The nanobody covered a helix and a neighbouring loop on its target, a LytTR family transcriptional regulator from Bacteroidota. The helix offered an exposed phenylalanine near one end and a cluster of glutamates near the other.

Target sequence: MEKIRILIIEDDSFQAVSLQEALEEKGYEVTATASNLKDALGYFYAQKPDIVIIDVYLGNDPDGILFAQRINENPATLKPFVFLTSAVDRETFESARLTNPYSYLIKPFNVLELQFAIELAIERFLEIPGMFSAHQTGTAIMEAFLLIKKKEALTKVLFSSIEYVRVEGKYVSIATHEESFLIEMSLKLLQQKLPEKQFIQVHRNYVVNMNLVKKLHLSDNQIELLSGNRISMSRRFKEKFMERYSILK

Starting nanobody: QVQLQESGGGLVQPGGSLRLSCAASGYTSDGAVMNWVRQAPGEGREWVSGISVISGKTYYADSVKGRFTIARDNVKNTLYLLMDSLKSDDTAVYYCARKDHEWLDEEDSSYWGQGTQVTVSS

In silico complex, binder last:
Amino acid sequence: MEKIRILIIEDDSFQAVSLQEALEEKGYEVTATASNLKDALGYFYAQKPDIVIIDVYLGNDPDGILFAQRINENPATLKPFVFLTSAVDRETFESARLTNPYSYLIKPFNVLELQFAIELAIERFLEIPGMFSAHQTGTAIMEAFLLIKKKEALTKVLFSSIEYVRVEGKYVSIATHEESFLIEMSLKLLQQKLPEKQFIQVHRNYVVNMNLVKKLHLSDNQIELLSGNRISMSRRFKEKFMERYSILK
Amino acid sequence: QVQLQESGGGLVQPGGSLRLSCAASGYTSDGAVMNWVRQAPGEGREWVSGISVISGKTYYADSVKGRFTIARDNVKNTLYLLMDSLKSDDTAVYYCARKDHEWLDEEDSSYWGQGTQVTVSS
């Protein structure tokens, strides 16, 4: 199968090599990395990537936005792109938004988040029906999810469908009602991708979706989920839980 | 925890050669790049070269292409930088650095050695 070809625009070579290696490990092809606007435009037209990953700032200037503006001016060579931006650049983020980016990703991010941003950009560019059809601003909430690669496919796993996460050696198991997903990742890193108010660590080996908890069995240190599944809760985490909540008798 | 220790720096005349070594200890996860980064006095850090732990693919800054060679000995878990045709502009402290893929844009995902001095002077 033909690989998705990516141009990376990033002025920090240390970061650019790390991005390239992470993407190539996941089955993408990086056609070039460019550290400035001139080289970025040159590689874009010469190598004709499928998608561009653009750091908004190249040095002190938002030249990533200028690049996006320039490729948007030529419909014959139009390609999807993803912005990488920082949280402190909210005003620059709004300027980037006016270029109609196909996706953007806020630093810091991990490989799964980057893959998701790439998939979202491609889907928007190709006008693929699905997750875009429910998108709204201001008054509606897009359902958040993980994007999990299994063999040759990416699977969307809604946060609302995740009952718990369990450590299994160097892997984590993400349990939903329908199936479990085994991912080579630390629990700490996976938990950082989950809403912290919703997903609470209750054991060194378990993180539980509190929205799906039916009851706590205090004498047995067990958490009973709406599904009927029971998860062990350690004494340390039980004490922290009891301190956070007012218990009415 | 990963620990990195550089060695092999020193004083050399222009046109000379040096080989830097970086001994790595501790167990590490998959998906990492081992790097050489240098810092000249009063300057920011400059990335020099990298090698993938998994694939062995090598990367070089334009300023060192054709003169420097990065290599890794998987058995000894040692990173090397062979520096040929050295110039005065190569004078710097050379750091060994490992960057794991988990947090692509964070210093927290990077491990650094203490550095070894390379001085190129007549």
């Amino acid at each position: 199968m033909e690989k998705i070809r990516i141009l990376i625009i990033e002025d920090d070579s240390f970061q650019a090599v790390s991005l390239q290696e992470a993407l190539e490990e996941k089955g993408y092809e990086v056609t070039a990395t460019a550290s400035n606007l001139k080289d970025a435009l040159g590689y874009f037209y010469a190598q004709k990537p499928d998608i561009v990953i653009i750091d908004v700032y190249l040095g002190n200037d938002p030249d990533g936005i200028l690049f996006a503006q320039r490729i948007n001016e030529n419909p014959a060579t139009l390609k999807p792109f993803v912005f990488l931006t920082s949280a402190v650049d909210r005003e620059t983020f709004e300027s980037a938004r006016l270029t109609n980016p196909y996706s953007y990703l806020i630093k810091p991010f991990n490989v799964l988040e980057l893959q998701f941003a790439i998939e979202l950009a491609i889907e928007r560019f190709l006008e693929i029906p699905g997750m875009f059809s429910a998108h709204q601003t201001g008054t509606a909430i897009m359902e958040a999810f993980l994007l999990i690669k299994k063999k040759e496919a990416l699977t969307k796993v809604l946060f609302s469908s995740i009952e718990y996460v369990r450590v299994e050696g160097k892997y984590v198991s993400i349990a939903t009602h329908e199936e479990s997903f085994l991912i080579e990742m630390s629990l700490k890193l996976l938990q950082q991708k989950l809403p912290e108010k919703q997903f609470i660590q209750v054991h060194r080996n378990y993180v539980v979706n509190m929205n799906l908890v039916k009851k706590l069995h205090l004498s047995d240190n067990q958490i009973e989920l709406l599904s009927g599944n029971r998860i062990s809760m350690s004494r340390r985490f039980k004490e922290k839980f009891m301190e956070r909540y007012s218990i009415l008798k | 925890q990963v620990q990195l220790q550089e060695s092999g720096g020193g004083l050399v005349q222009p046109g000379g050669s040096l080989r830097l070594s970086c001994a790595a200890s501790g167990y590490t996860s998959d998906g990492a790049v081992m790097n050489w980064v240098r810092q000249a006095p009063g300057e920011g850090r400059e990335w020099v070269s990298g090698i993938s732990v998994i694939s062995g693919k090598t990367y070089y800054a334009d300023s060192v292409k054709g003169r420097f060679t990065i290599a890794r000995d998987n058995v000894k878990n040692t990173l090397y930088l062979l520096m040929d045709s050295l110039k005065s502009d190569d004078t710097a402290v050379y750091y060994c650095a490992r960057k794991d893929h988990e947090w692509l844009d964070e210093e927290d995902s990077s491990y650094w050695g203490q550095g070894t001095q390379v001085t190129v002077s007549s």

Numbering is sequential along each chain and follows no antibody scheme. Framework tryptophans of the binder lay against target Phe14, CDR2 met target Glu21 and Glu24, and CDR3 reached the loop around target Phe109. All structures and binding changes here were computed by a model, and none was measured. Each step modified the working design, the best variant up to that point.

## Step 1: Ser110Val

Binder Ser110, in CDR3, only grazed target Phe14. Valine was predicted to be tolerated, and the working design stayed unchanged. The new side chain rested against the ring, but apparently added too little to matter.

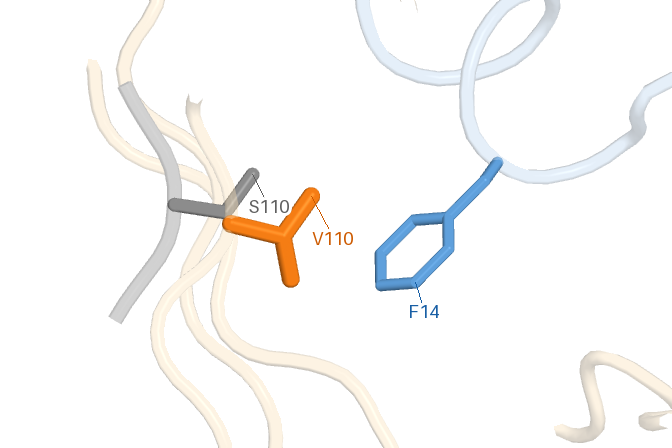
Ser110Val beside target Phe14, with the old side chain gray, the new one orange and the target blue. Throughout, dashed lines are the polar contacts of just the one model drawn; only those that persist from model to model count as bonds in the text.

## Step 2: Val33His

Val33 in CDR1 sat against target Val17 and Glu21. The histidine variant was a poorer predicted binder and was dropped. It could not be placed reliably, though a bulkier, polar ring may fit badly so close to the helix.

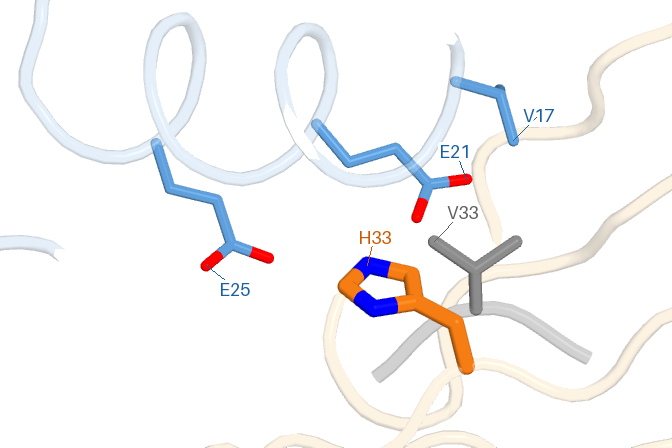
Val33His with target Val17, Glu21 and Glu25.

## Step 3: Lys57His/Lys99Leu

Lys57 in CDR2 formed a salt bridge with target Glu24, while Lys99 in CDR3 touched target Phe14 and Ser18. The pair was predicted to weaken binding greatly and was discarded. Its binding geometry was uncertain. Removing positive charges beside an acidic helix is a plausible cause, but neither substitution was tested alone.

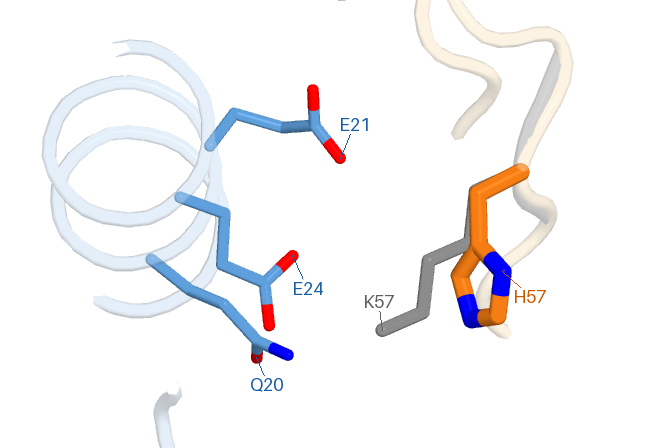
Lys57His, laid onto the earlier design's pose, with target Gln20, Glu21 and Glu24.

## Step 4: His101Lys

His101 in CDR3 lay on target Glu21 and Ala22 and hydrogen-bonded to Glu25. Lysine left predicted binding about the same and was not kept. It made a salt bridge with Glu25 but gave up the packing, probably an even trade.

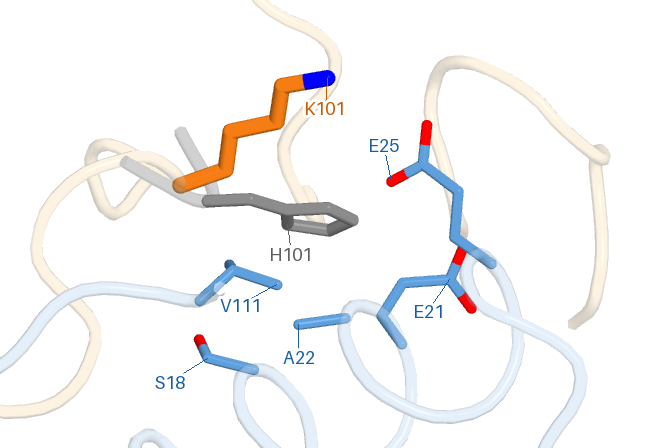
His101Lys with target Ser18, Glu21, Ala22 and Glu25.

## Step 5: Ile54Arg

Ile54 in CDR2 hardly reached target Glu25. Arginine was predicted to strengthen binding greatly and entered the working design. It lay along Glu25 and formed a salt bridge, suggesting that length and positive charge suited this end of the helix. Binder Glu102 also gained a backbone hydrogen bond with target Val111.

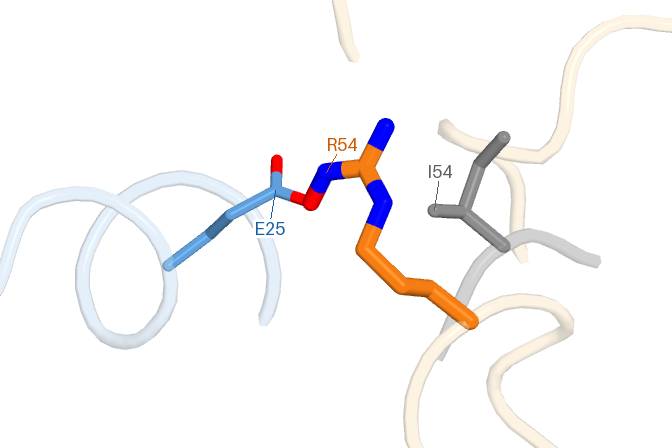
Ile54Arg with target Glu25.

## Step 6: Val33Gln/Trp103Tyr

Binder Val33 touched target Val17 and Glu21, and Trp103 in CDR3 rested on target Phe109 and Asn110. This variant was a much poorer predicted binder and was set aside. Gln33 lost Val17, Tyr103 left the loop for target Leu189, and binder Tyr59 switched its hydrogen bond from Glu21 to Glu24. Disturbed packing at either site could be responsible.

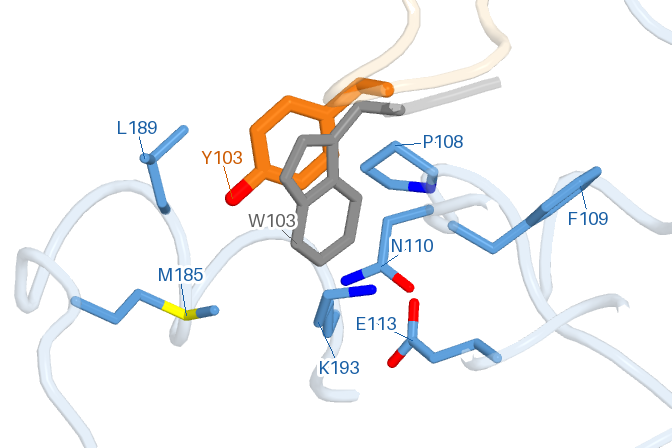
Trp103Tyr with target Pro108, Phe109, Asn110 and Leu189.

## Step 7: Ala97Leu

Ala97, at the base of CDR3, touched target Phe14. Leucine was predicted to be severely damaging and was rejected. It still met Phe14, but binder Val33 lost target Val17, and binder Lys99 and His101 lost target Ser18. The extra bulk probably pushed the helix away.

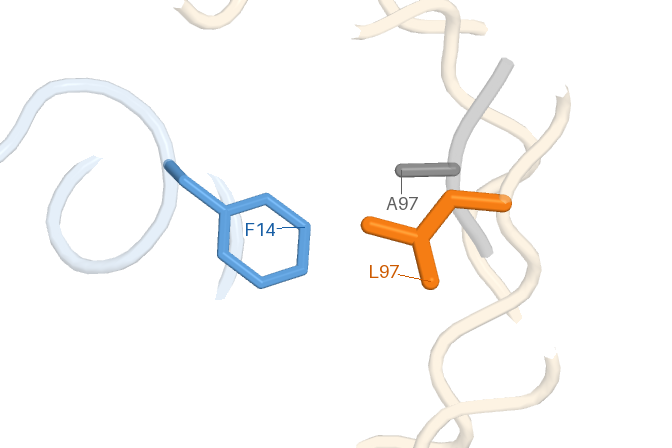
Ala97Leu with target Phe14.

## Step 8: Gly31Ser/His101Leu

Gly31 in CDR1 had no consistent target contact, while binder His101 now lay across target Ser18, Glu21, Ala22 and Glu25. Together the substitutions were predicted to be advantageous, and both were carried forward. Ser31 hydrogen-bonded to Glu25, and Leu101 covered the other helix residues. Dividing the polar and packing roles may have helped, although their separate contributions are unknown.

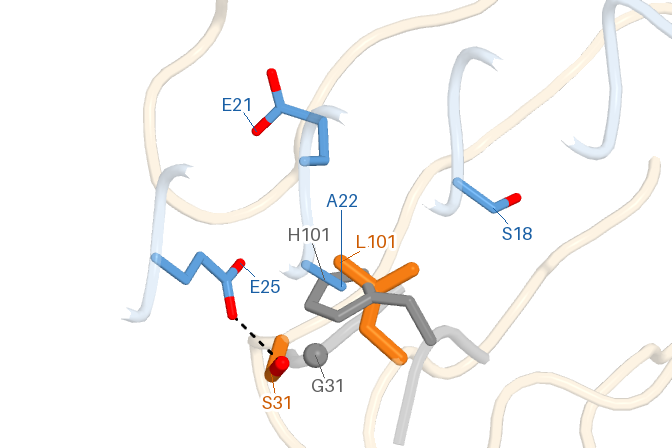
Gly31Ser/His101Leu with target Ser18, Glu21, Ala22 and Glu25.

## Step 9: Asp105Tyr

In the working design, Asp105 of CDR3 touched only target Pro108. The tyrosine variant was a better predicted binder and became the working design. Tyr105 settled among target Gln15, Leu19, Leu84, Lys107, Pro108 and Phe109 and hydrogen-bonded to Glu10. A large ring with a polar tip likely suited this partly hydrophobic pocket.

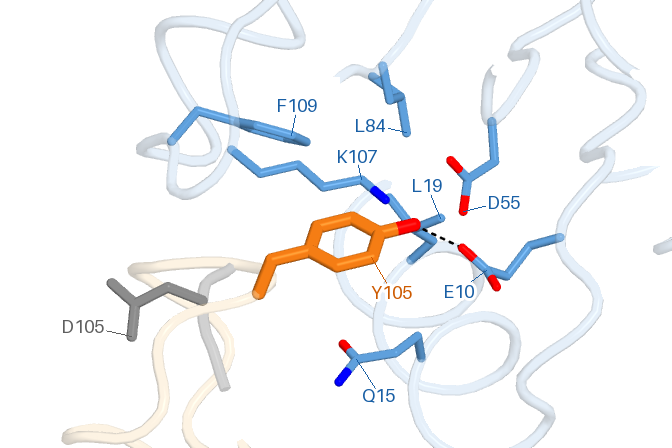
Asp105Tyr with target Glu10, Gln15, Leu19, Leu84, Lys107 and Phe109.

## Step 10: Asp30Asn/Lys99Asn

Asp30 in CDR1 brushed target Glu25, and binder Lys99 leaned on target Phe14. The model predicted the pair to be tolerated, and neither was retained. Asn30 stayed peripheral, while Asn99 kept Phe14 and hydrogen-bonded to target Ser18, perhaps making up for the lost lysine.

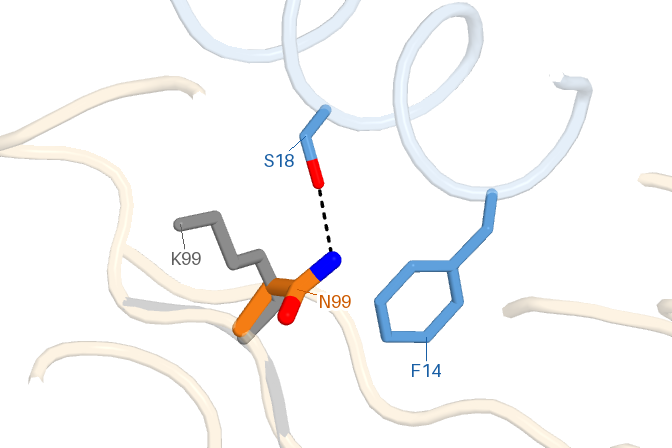
Lys99Asn with target Phe14 and Ser18.

## Step 11: Glu106Ser

Glu106 in CDR3 rested against target Pro108. Serine had little effect on predicted binding, so glutamate stayed. The shorter side chain nearly lost Pro108, implying that this contact contributed little.

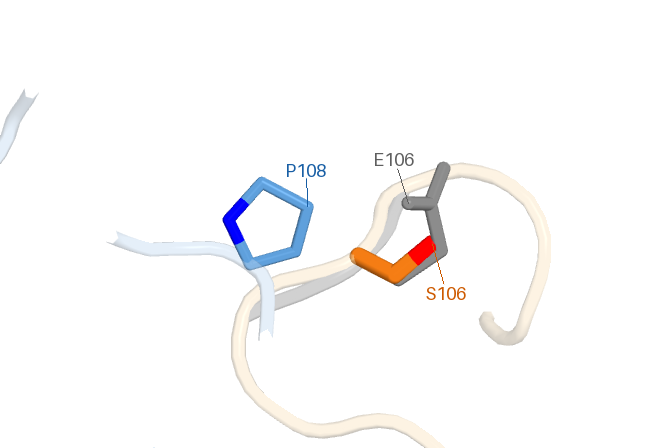
Glu106Ser with target Pro108.

## Step 12: Ser110Arg

Binder Ser110 still made only marginal contact with target Phe14. Arginine was predicted to be neutral and was not adopted. It reached Phe14 as framework Trp112 lost it, so one contact seemingly replaced another.

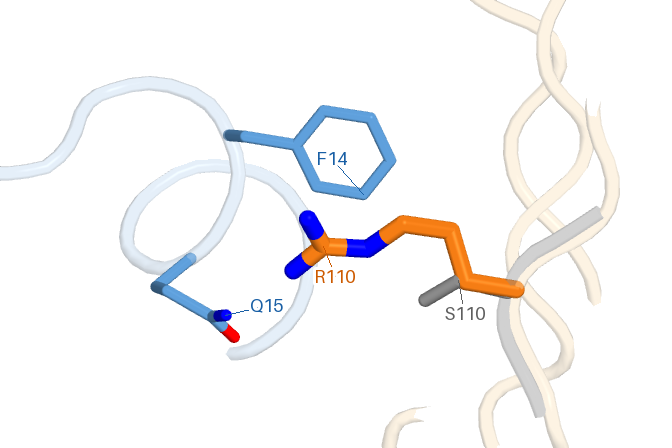
Ser110Arg with target Phe14 and Gln15.

## Step 13: Lys99Arg/Asp108Arg

In CDR3, Lys99 touched target Phe14, whereas Asp108 had no lasting target partner. The variant was a comparable predicted binder, and the working design stood. Arg99 kept Phe14 and hydrogen-bonded to target Gln15, while Arg108 remained unengaged. The new bond may only have repaid the cost of shedding water.

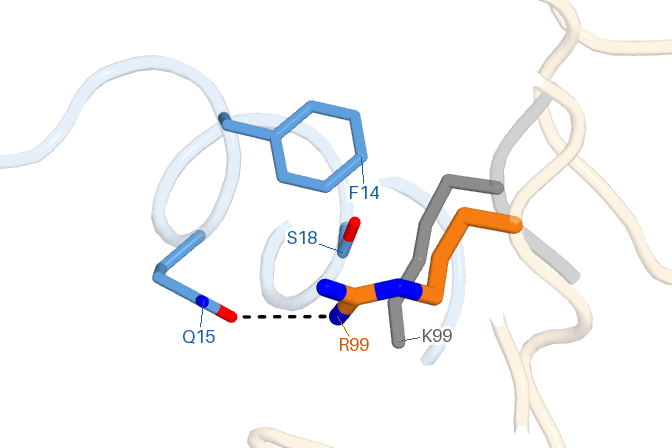
Lys99Arg with target Phe14, Gln15 and Ser18.

## Step 14: Glu106Leu

Binder Glu106, still against target Pro108, was replaced by leucine. This was predicted to be tolerated but was not carried forward. Leucine kept the contact, and binder Trp103 also reached Pro108. As with serine, the chemistry at this position seemed unimportant.

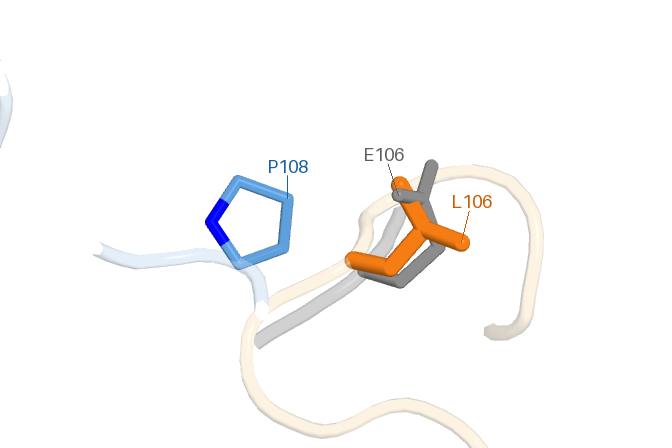
Glu106Leu with target Pro108.

## Step 15: Leu101Thr/Tyr105Asn

Binder Leu101 covered target Ser18, Glu21 and Ala22, and Tyr105 filled the pocket beside target Glu10. These substitutions were predicted to weaken binding sharply and were discarded. Thr101 lost Ser18, and Asn105 no longer reached Glu10, Leu19, Leu84 or Pro108. Binder Ser31 and Arg54 also lost target Glu25. The smaller side chains probably loosened both regions, though neither can be blamed alone.

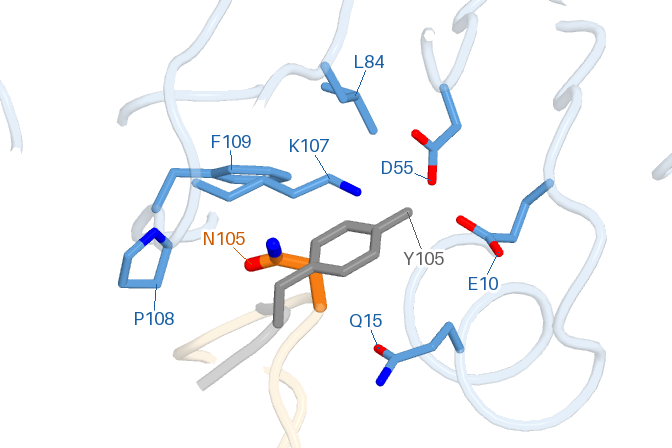
Tyr105Asn with target Glu10, Gln15, Leu84, Lys107 and Phe109.

## What the predictions favor

The best design carried Gly31Ser/Ile54Arg/His101Leu/Asp105Tyr and was a far better predicted binder than the start.

Final nanobody: QVQLQESGGGLVQPGGSLRLSCAASGYTSDSAVMNWVRQAPGEGREWVSGISVRSGKTYYADSVKGRFTIARDNVKNTLYLLMDSLKSDDTAVYYCARKDLEWLYEEDSSYWGQGTQVTVSS

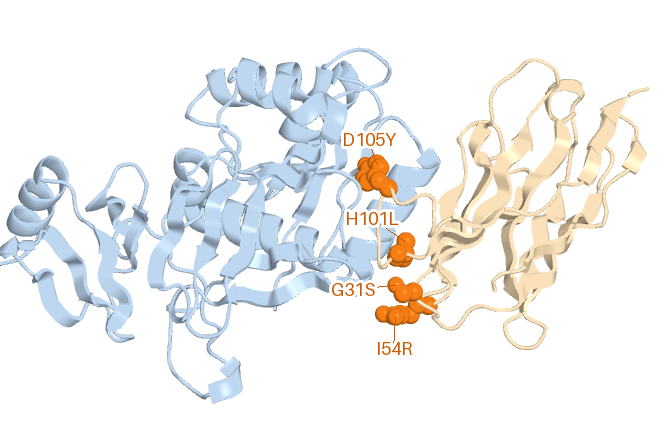
The final complex, with the target pale blue, the binder pale orange and side chains differing from the start as orange spheres.

The predictions favor a long, positive side chain at binder position 54 to meet target Glu25, and an aromatic ring with a hydrogen-bonding tip at 105 to fill the pocket by target Glu10. They also favor, as a pair, a small hydrogen-bond donor at 31 and leucine at 101.

They support keeping a compact valine at 33 and a small alanine at 97. Binder Lys57 and Trp103 also seem worth preserving, although each was changed only alongside another residue. Positions 106 and 110 accepted varied side chains without predicted gain, and 99 accepted polar ones in paired substitutions. The main things to avoid are crowding the helix at 33 or 97, removing the positive charges at 57 and 99 together, and shrinking 101 and 105 together.